Q: What is the target, and where does the binder sit?

Target: MNKKGNIMAQALIVIDIQEGLVKENPYNAKNFISNTKAIIQHFRDQNIEVIFIRHSEDEGLLATGSDNWQVYHELKPQENEKIWRNRFAQLKTTNEMLSIN

Starting binder: QEFTAYVISNLSLGSLSEEDRERQRRAAERIAEALRRARPGEPVEVEAEVRSIDGKYPFIEFRFRKALGAEEIAELFRRVLR

Backbone model:
């Protein structure tokens, strides 16, 4: 009998953990970042895909392309891990498309 | 066939207090409700549960009952988390 079945797809989705937002909440940042790193490492060790999502604005703290907009550096996004923006519908230039690839 | 998404975010994850856990439960249900309605004409069946690793590292588990791929699931989250 077919015991294989479809393997369920799984992913860890890391949402809006970005340089500017971590800086704005310093009281919880060390524990929060430490916990987040442990969770990310746990799922990487299980070979579960890790996907980062960045909140993107036209202007302001999380303006696309700014230093504050980047995924928080201690999370160390891997070369083959996806980083997606939650405002793709606004994309009108090749540079914005390439920033995700 | 199911897809399981595990989610962490900057929402209140720096503490294990009962207040933070309840806030995370409410956020998980709001996200699940939005996901269910993200595709007009074909409701998405999803359940959300706050889980943890060893009682220390909380995250949200989303279980989708329809066989959806990772890219399709990520697109749903992008629509909802605006």
């Amino acid at each position: 009998m077919n015991k294989k079945g479809n393997i369920m797809a799984q992913a860890l989705i890391v949402i809006d953990i970005q340089e500017g937002l971590v800086k704005e909440n310093p009281y919880n940042a060390k524990n929060f970042i430490s916990n987040t790193k442990a969770i990310i490492q746990h799922f990487r060790d299980q070979n579960i895909e890790v996907i980062f999502i960045r909140h993107s604005e036209d202007e302001g703290l999380l303006a696309t392309g700014s230093d504050n907009w980047q995924v928080y550096h201690e999370l160390k996004p891997q070369e083959n891990e996806k980083i997606w923006r939650n405002r793709f519908a606004q994309l009108k230039t090749t540079n914005e498309m390439l920033s995700i690839n | 066939q199911e897809f399981t998404a595990y989610v962490i975010s900057n929402l209140s994850l720096g503490s294990l207090s009962e207040e933070d856990r309840e806030r995370q439960r409410r956020a998980a249900e709001r996200i699940a409700e939005a996901l269910r309605r993200a595709r007009p004409g074909e409701p998405v069946e999803v359940e959300a549960e706050v889980r943890s690793i060893d009682g220390k590292y909380p995250f949200i588990e989303f279980r989708f009952r329809k066989a959806l791929g990772a890219e399709e699931i990520a697109e749903l989250f992008r629509r909802v988390l605006r």

A: It is an isochorismatase family protein from Veillonella. The binder's first strand pairs with the target strand running from Gln10 to Ile15, flanked by target helix residues Ile39 and Phe43 and by target Trp84. All structures and outcomes here are computed, not measured.

Q: Would alanine in place of binder Tyr6, isoleucine in place of Val7 and leucine in place of Pro58 strengthen the grip?

A: No, the predicted grip weakens, so the starting design remains the baseline. Tyr6 normally touches target Gln10, Leu12 and Phe43, Val7 meets Ile15, and Pro58 grazes Ile39. The mutant cannot be placed reliably, and no single mutation can be blamed.

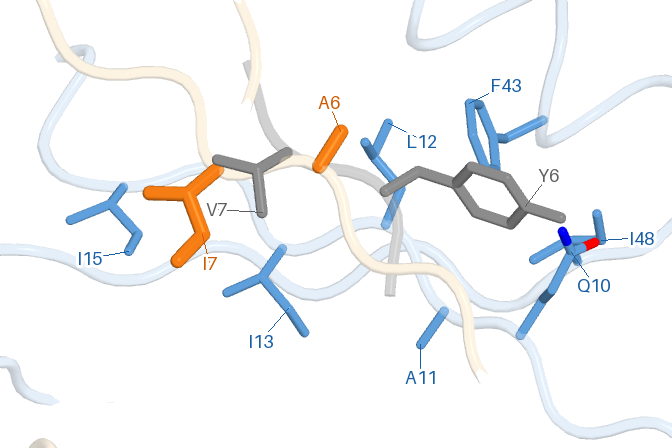
Alanine and isoleucine in place of Tyr6 and Val7 near target Gln10 and Ile15, with old side chains gray, new ones orange and target residues blue. In every panel, a dashed line is a polar contact in that particular model; the text follows the consensus of the predictions, so the two can differ.

Q: What is the impact of phenylalanine in place of Tyr6?

A: Predicted binding is about the same, and tyrosine stays. Without the hydroxyl, this strand residue still touches target Gln10 but loses its hydrogen bonds and other packing. The contacts don't explain that tolerance.

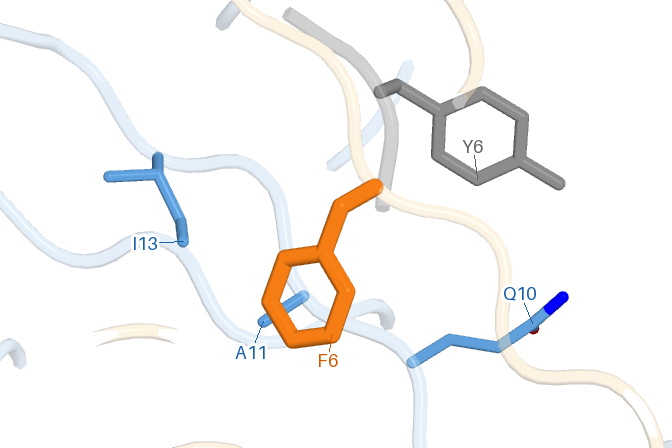
Phenylalanine in place of Tyr6 near target Gln10, with the old binder overlaid on the new pose.

Q: Would skipping aspartate in place of Glu71 mean missing a better binder?

A: No, it is predicted to bind similarly. The shorter acid, on the binder's second helix, preserves the salt bridge to target Lys82. Glu71 stays.

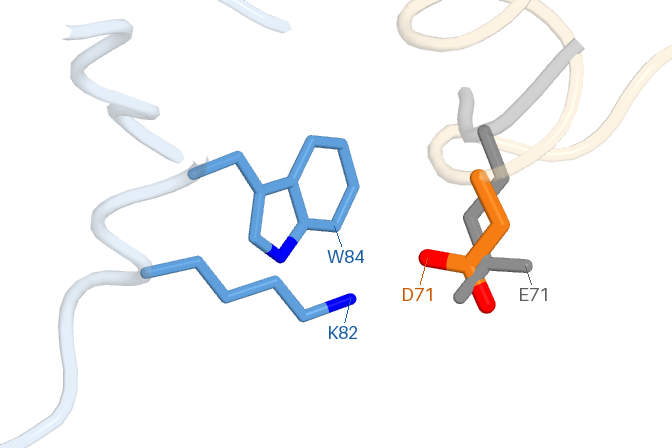
Aspartate in place of Glu71, beside target Lys82 and Trp84.

Q: How is binding affected by phenylalanine in place of Ile8, isoleucine in place of Pro58 and histidine in place of Leu81?

A: Very negatively, in the prediction. Ile8 normally nestles against target Val14, Thr36 and Ile39, Pro58 skims Ile39, and Leu81 meets Ile15. Added bulk or polarity may disturb this packing, but the mutant has no dependable pose to inspect.

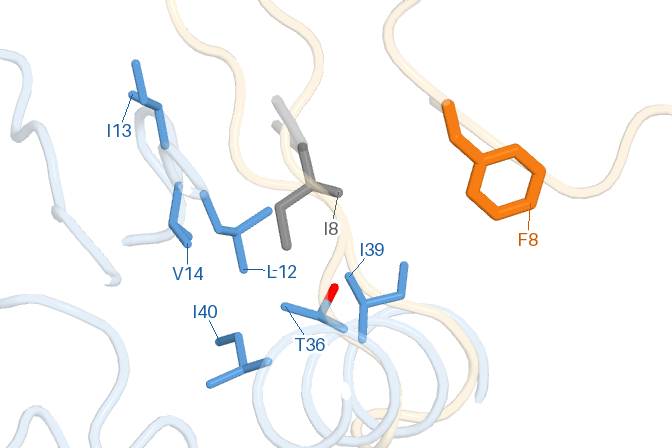
Phenylalanine in place of Ile8, overlaid on the earlier pose near target Val14, Thr36 and Ile39.

Q: True or false: valine in place of Ala74 would favor binding.

A: True, as modelled, and it joins the baseline. From the second helix, alanine reaches only target Trp84, while valine also reaches target Ile51 and Ile53. Its two extra methyl groups probably fill out this hydrophobic patch.

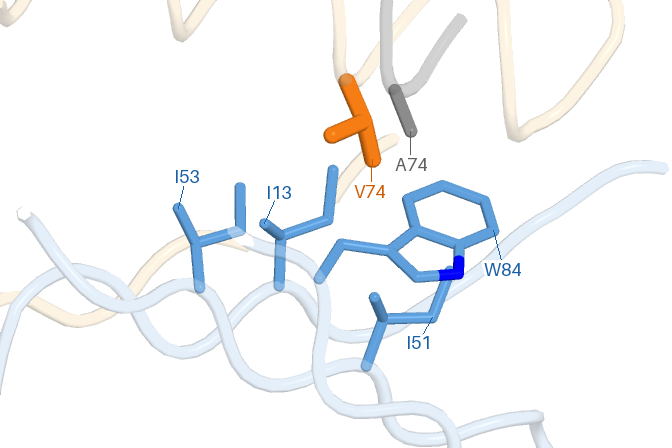
Valine in place of Ala74, with target Ile51, Ile53 and Trp84.

Q: Would leucine in place of Ser12 strengthen the grip?

A: Yes, predicted binding strengthens, and leucine is kept. Neither loop residue holds a consistent target contact, so the cause is unclear. A close approach between two positive charges, binder Arg78 and target Arg87, disappears, which might help.

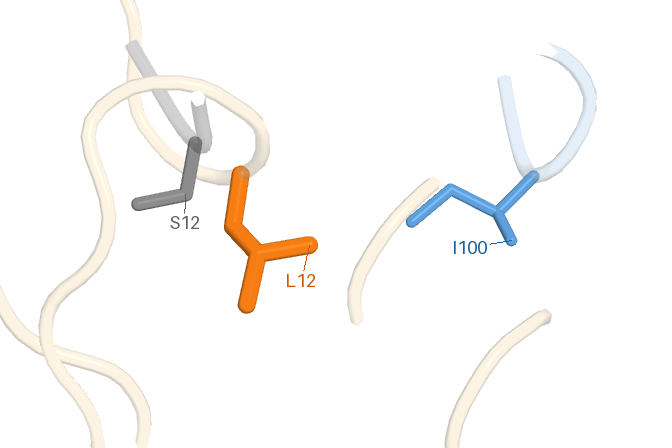
Leucine in place of Ser12, with target Ile100.

Q: What does leucine in place of Tyr6 do to binding strength?

A: Predicted strength falls sharply. Leucine keeps the local backbone pairing and target Phe43 but gives up Gln10 and Leu12. The binder shifts, and its Thr4 loses a backbone bond to target Ala9. Since phenylalanine is tolerated, an aromatic ring seems important here.

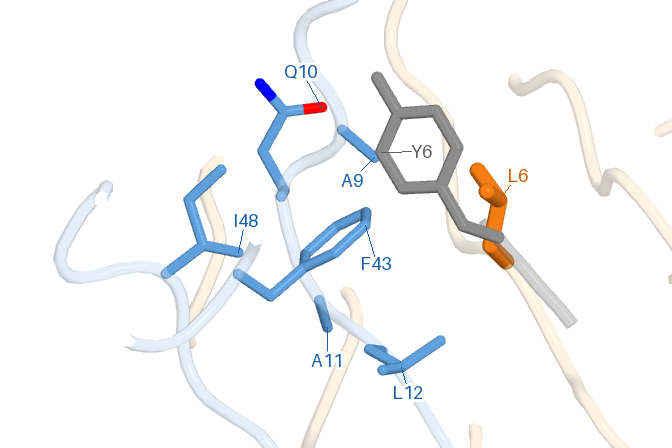
Leucine in place of Tyr6, near target Gln10, Leu12 and Phe43.

Q: Take methionine in place of binder Ile8, tryptophan in place of Leu12 and threonine in place of Ile53. Would skipping that mutant mean missing a better binder?

A: No, predicted binding declines steeply. Trp12 finds target Phe32, but Met8 loses target Val14, and Thr53, on the second strand, loses target Ile39. Thinner hydrophobic packing may be responsible, though the mutations' effects can't be separated.

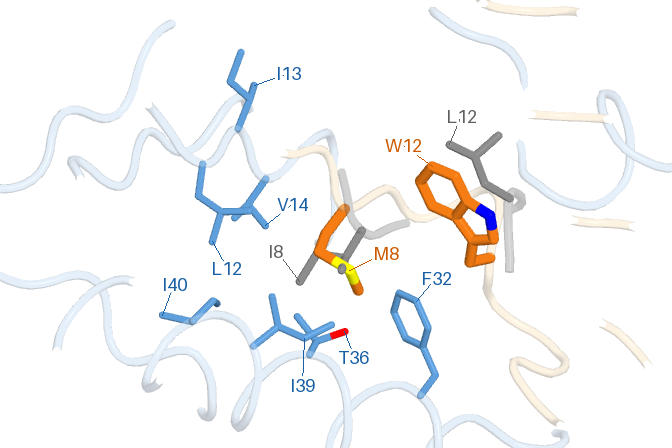
Methionine and tryptophan in place of binder Ile8 and Leu12, with target Val14, Phe32 and Ile39.

Q: How is binding affected by valine in place of Thr4?

A: Hardly at all in the prediction, so threonine stays. Valine adds contact with target Met8 and keeps the bonds to target Ala9 and Ala11. Those come from the backbone, which may be why either side chain serves.

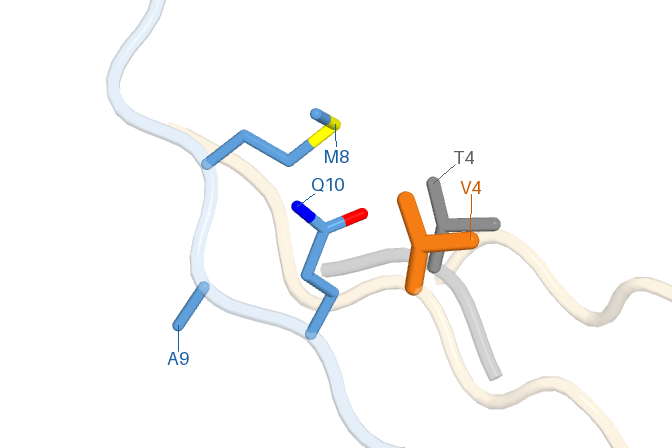
Valine in place of Thr4, beside target Met8 and Ala9.

Q: True or false: lysine in place of Tyr6, leucine in place of Ile8 and arginine in place of Lys56 would favor binding.

A: False; they are predicted to disfavor it strongly. Lys6 keeps tyrosine's partners but has no ring, Leu8 loses target Val14, and Arg56 drops a faint contact with target Asn35. Most contacts survive, so they explain little of this combined loss.

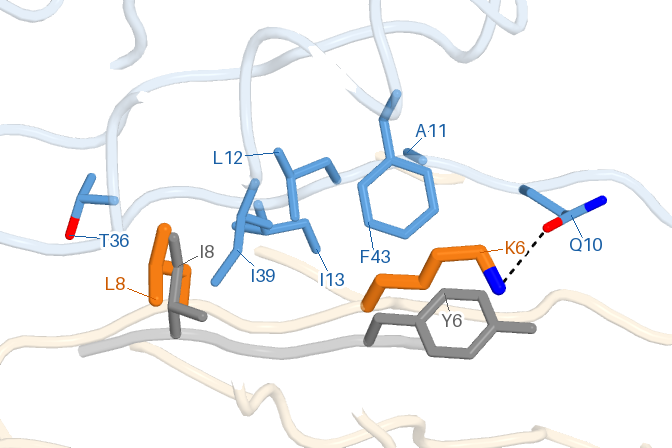
Lysine and leucine in place of Tyr6 and Ile8, near target Gln10, Ile39 and Phe43.

Q: Would leucine in place of both Tyr6 and Arg78, with isoleucine in place of Leu11, strengthen the grip?

A: No, the modelled grip weakens. The binder shifts, with Leu6 losing target Gln10 and Ile11 losing target Met97. Leu78 trades a hydrogen bond to target Arg85's backbone for contact with target Ile53. Leu6 is a plausible culprit, given its effect alone.

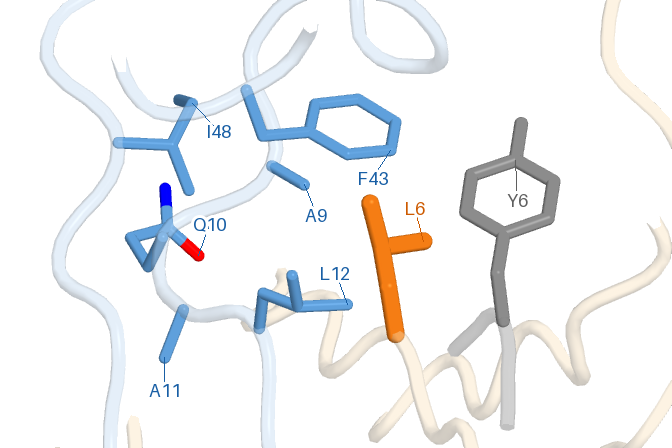
Leucine in place of Tyr6, with target Ala9, Leu12 and Phe43.

Q: What is the impact of lysine in place of Glu2, tyrosine in place of Leu11 and tryptophan in place of Phe77?

A: Computed binding strength drops greatly. Position 2 still only brushes target Ala9, Tyr11 loses target Met97, and position 77 switches from target Ile13 to Ile15. The binder moves and its Leu81 leaves Ile15, perhaps because the larger rings fit poorly.

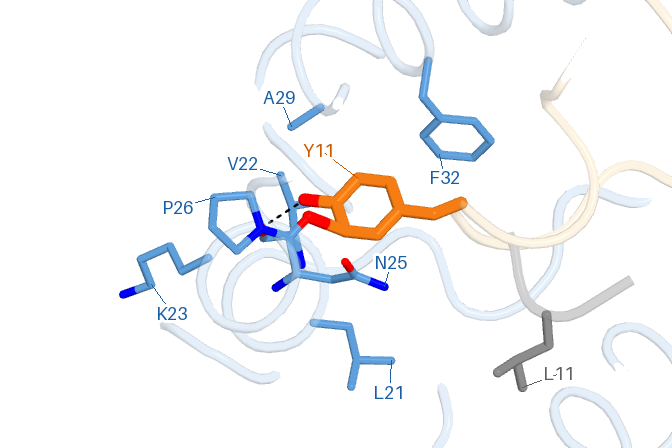
Tyrosine in place of Leu11 near target Leu21 and Phe32, with the old binder overlaid on the new pose.

Q: Would passing over leucine in place of Ile8, on its own, mean missing a better binder?

A: No, expected binding declines. Leucine keeps isoleucine's partners and even adds target Leu12, so lost contacts aren't the explanation. Isoleucine branches next to the backbone, a shape that generally suits strands and may matter here.

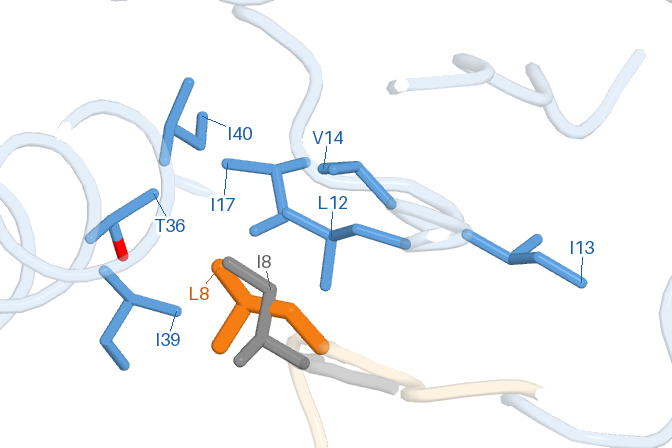
Leucine in place of Ile8, among target Leu12, Val14, Thr36 and Ile39.

Q: How is binding affected by asparagine in place of Ala5?

A: Negatively, as predicted. Alanine lightly touches target Ala11 and Ile13. Asparagine hydrogen-bonds to Ala11's backbone, but the binder shifts and its Thr4 loses both backbone bonds. The new amide may compete with strand pairing.

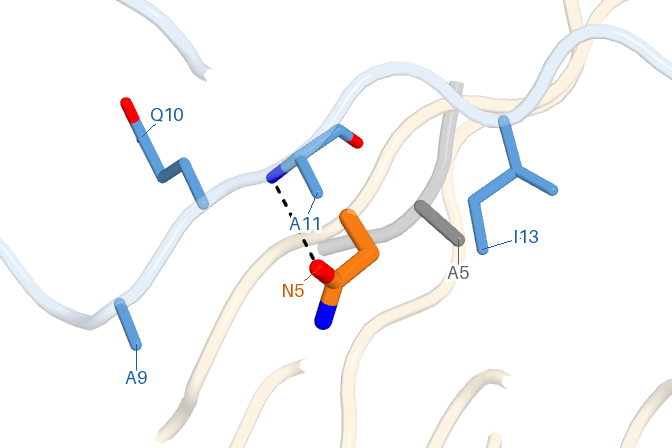
Asparagine in place of Ala5, near target Ala11 and Ile13.

Q: True or false: tyrosine in place of Phe3 would favor binding.

A: False; predicted binding is far weaker. This first-strand ring still lies against target Ala9 and Gln10 but loses Ala11. The added hydroxyl may be hard to accommodate, though the contact changes look small for such a loss.

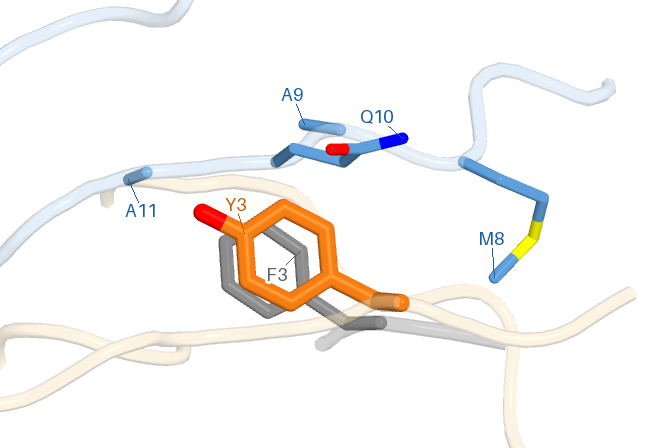
Tyrosine in place of Phe3, beside target Ala9, Gln10 and Ala11.

Q: Would glycine in place of Leu11, proline in place of Leu13 and leucine in place of Arg78 strengthen the grip?

A: Yes, predicted binding strengthens, and all three enter the baseline. Gly11 gives up target Met97, Pro13 has no stable partner, and Leu78 again exchanges the bond to target Arg85 for packing against target Ile53. The binder shifts, and its Ser9 and Asn10 gain hydrogen bonds to target Ile15's backbone. A reshaped loop may extend the strand pairing, but the credit belongs to the combination.

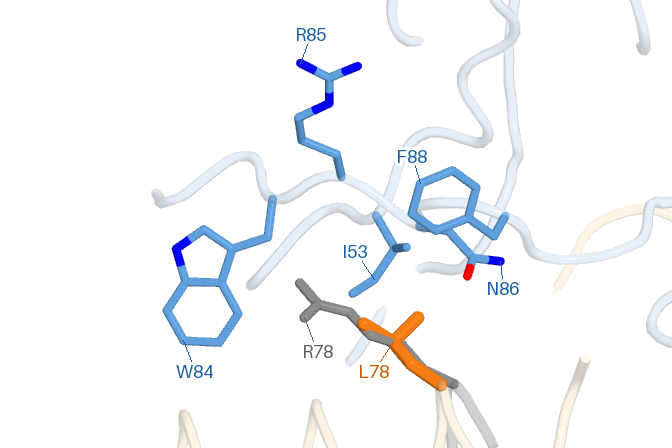
Leucine in place of Arg78, with target Ile53, Arg85 and Asn86.

Q: What does leucine in place of binder Ile53 do to binding strength?

A: Predicted strength is essentially unchanged, so isoleucine stays. Both touch target Ile39 and His42. Leucine adds target Ala38, while binder Tyr6 loses target Ile48, possibly an even trade.

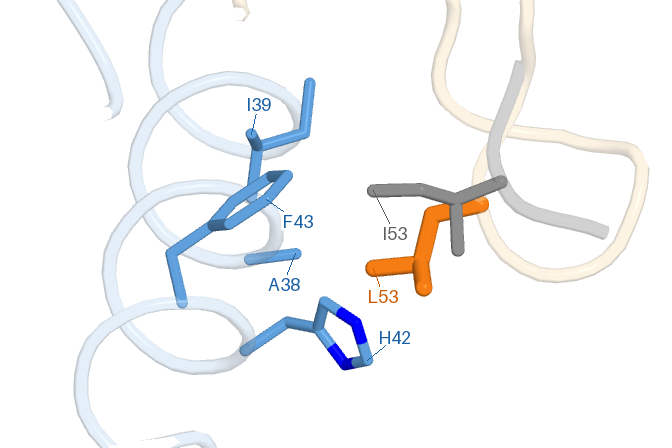
Leucine in place of binder Ile53, near target Ala38, Ile39 and His42.

Q: Which design comes out best?

A: The one carrying Gly11, Leu12, Pro13, Val74 and Leu78, predicted to bind far better than the start: QEFTAYVISNGLPGSLSEEDRERQRRAAERIAEALRRARPGEPVEVEAEVRSIDGKYPFIEFRFRKALGAEEIVELFLRVLR

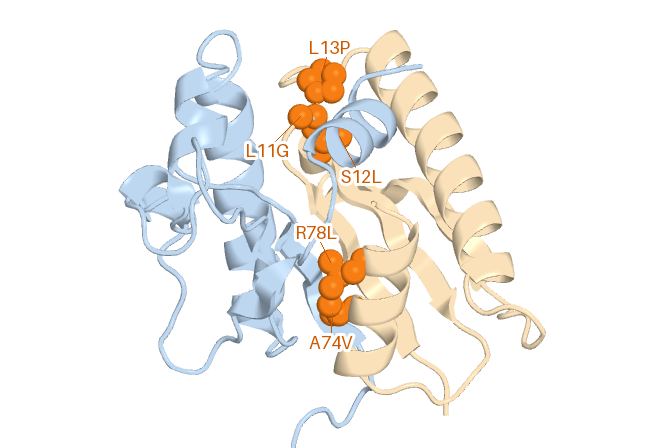
The final complex, with the target pale blue, the binder pale orange and side chains that differ from the start as orange spheres.

Q: What does this target want from a binder?

A: The predictions favor a binder strand whose backbone pairs along target Ala9 to Ile15. It carries phenylalanine at 3, a small alanine at 5, an aromatic ring at 6 and isoleucine at 8. Binder Ile53, or leucine there, joins Tyr57 and Phe59 against the target helix bearing Ile39 and Phe43.

On the binder's second helix, they favor valine at 74 against target Ile51, Ile53 and Trp84. Leucine at 12 helps, as does leucine at 78 together with Gly11 and Pro13. They disfavor tyrosine at 3, asparagine at 5 and leucine at 6 or 8, so even conservative mutations along the paired strand deserve caution.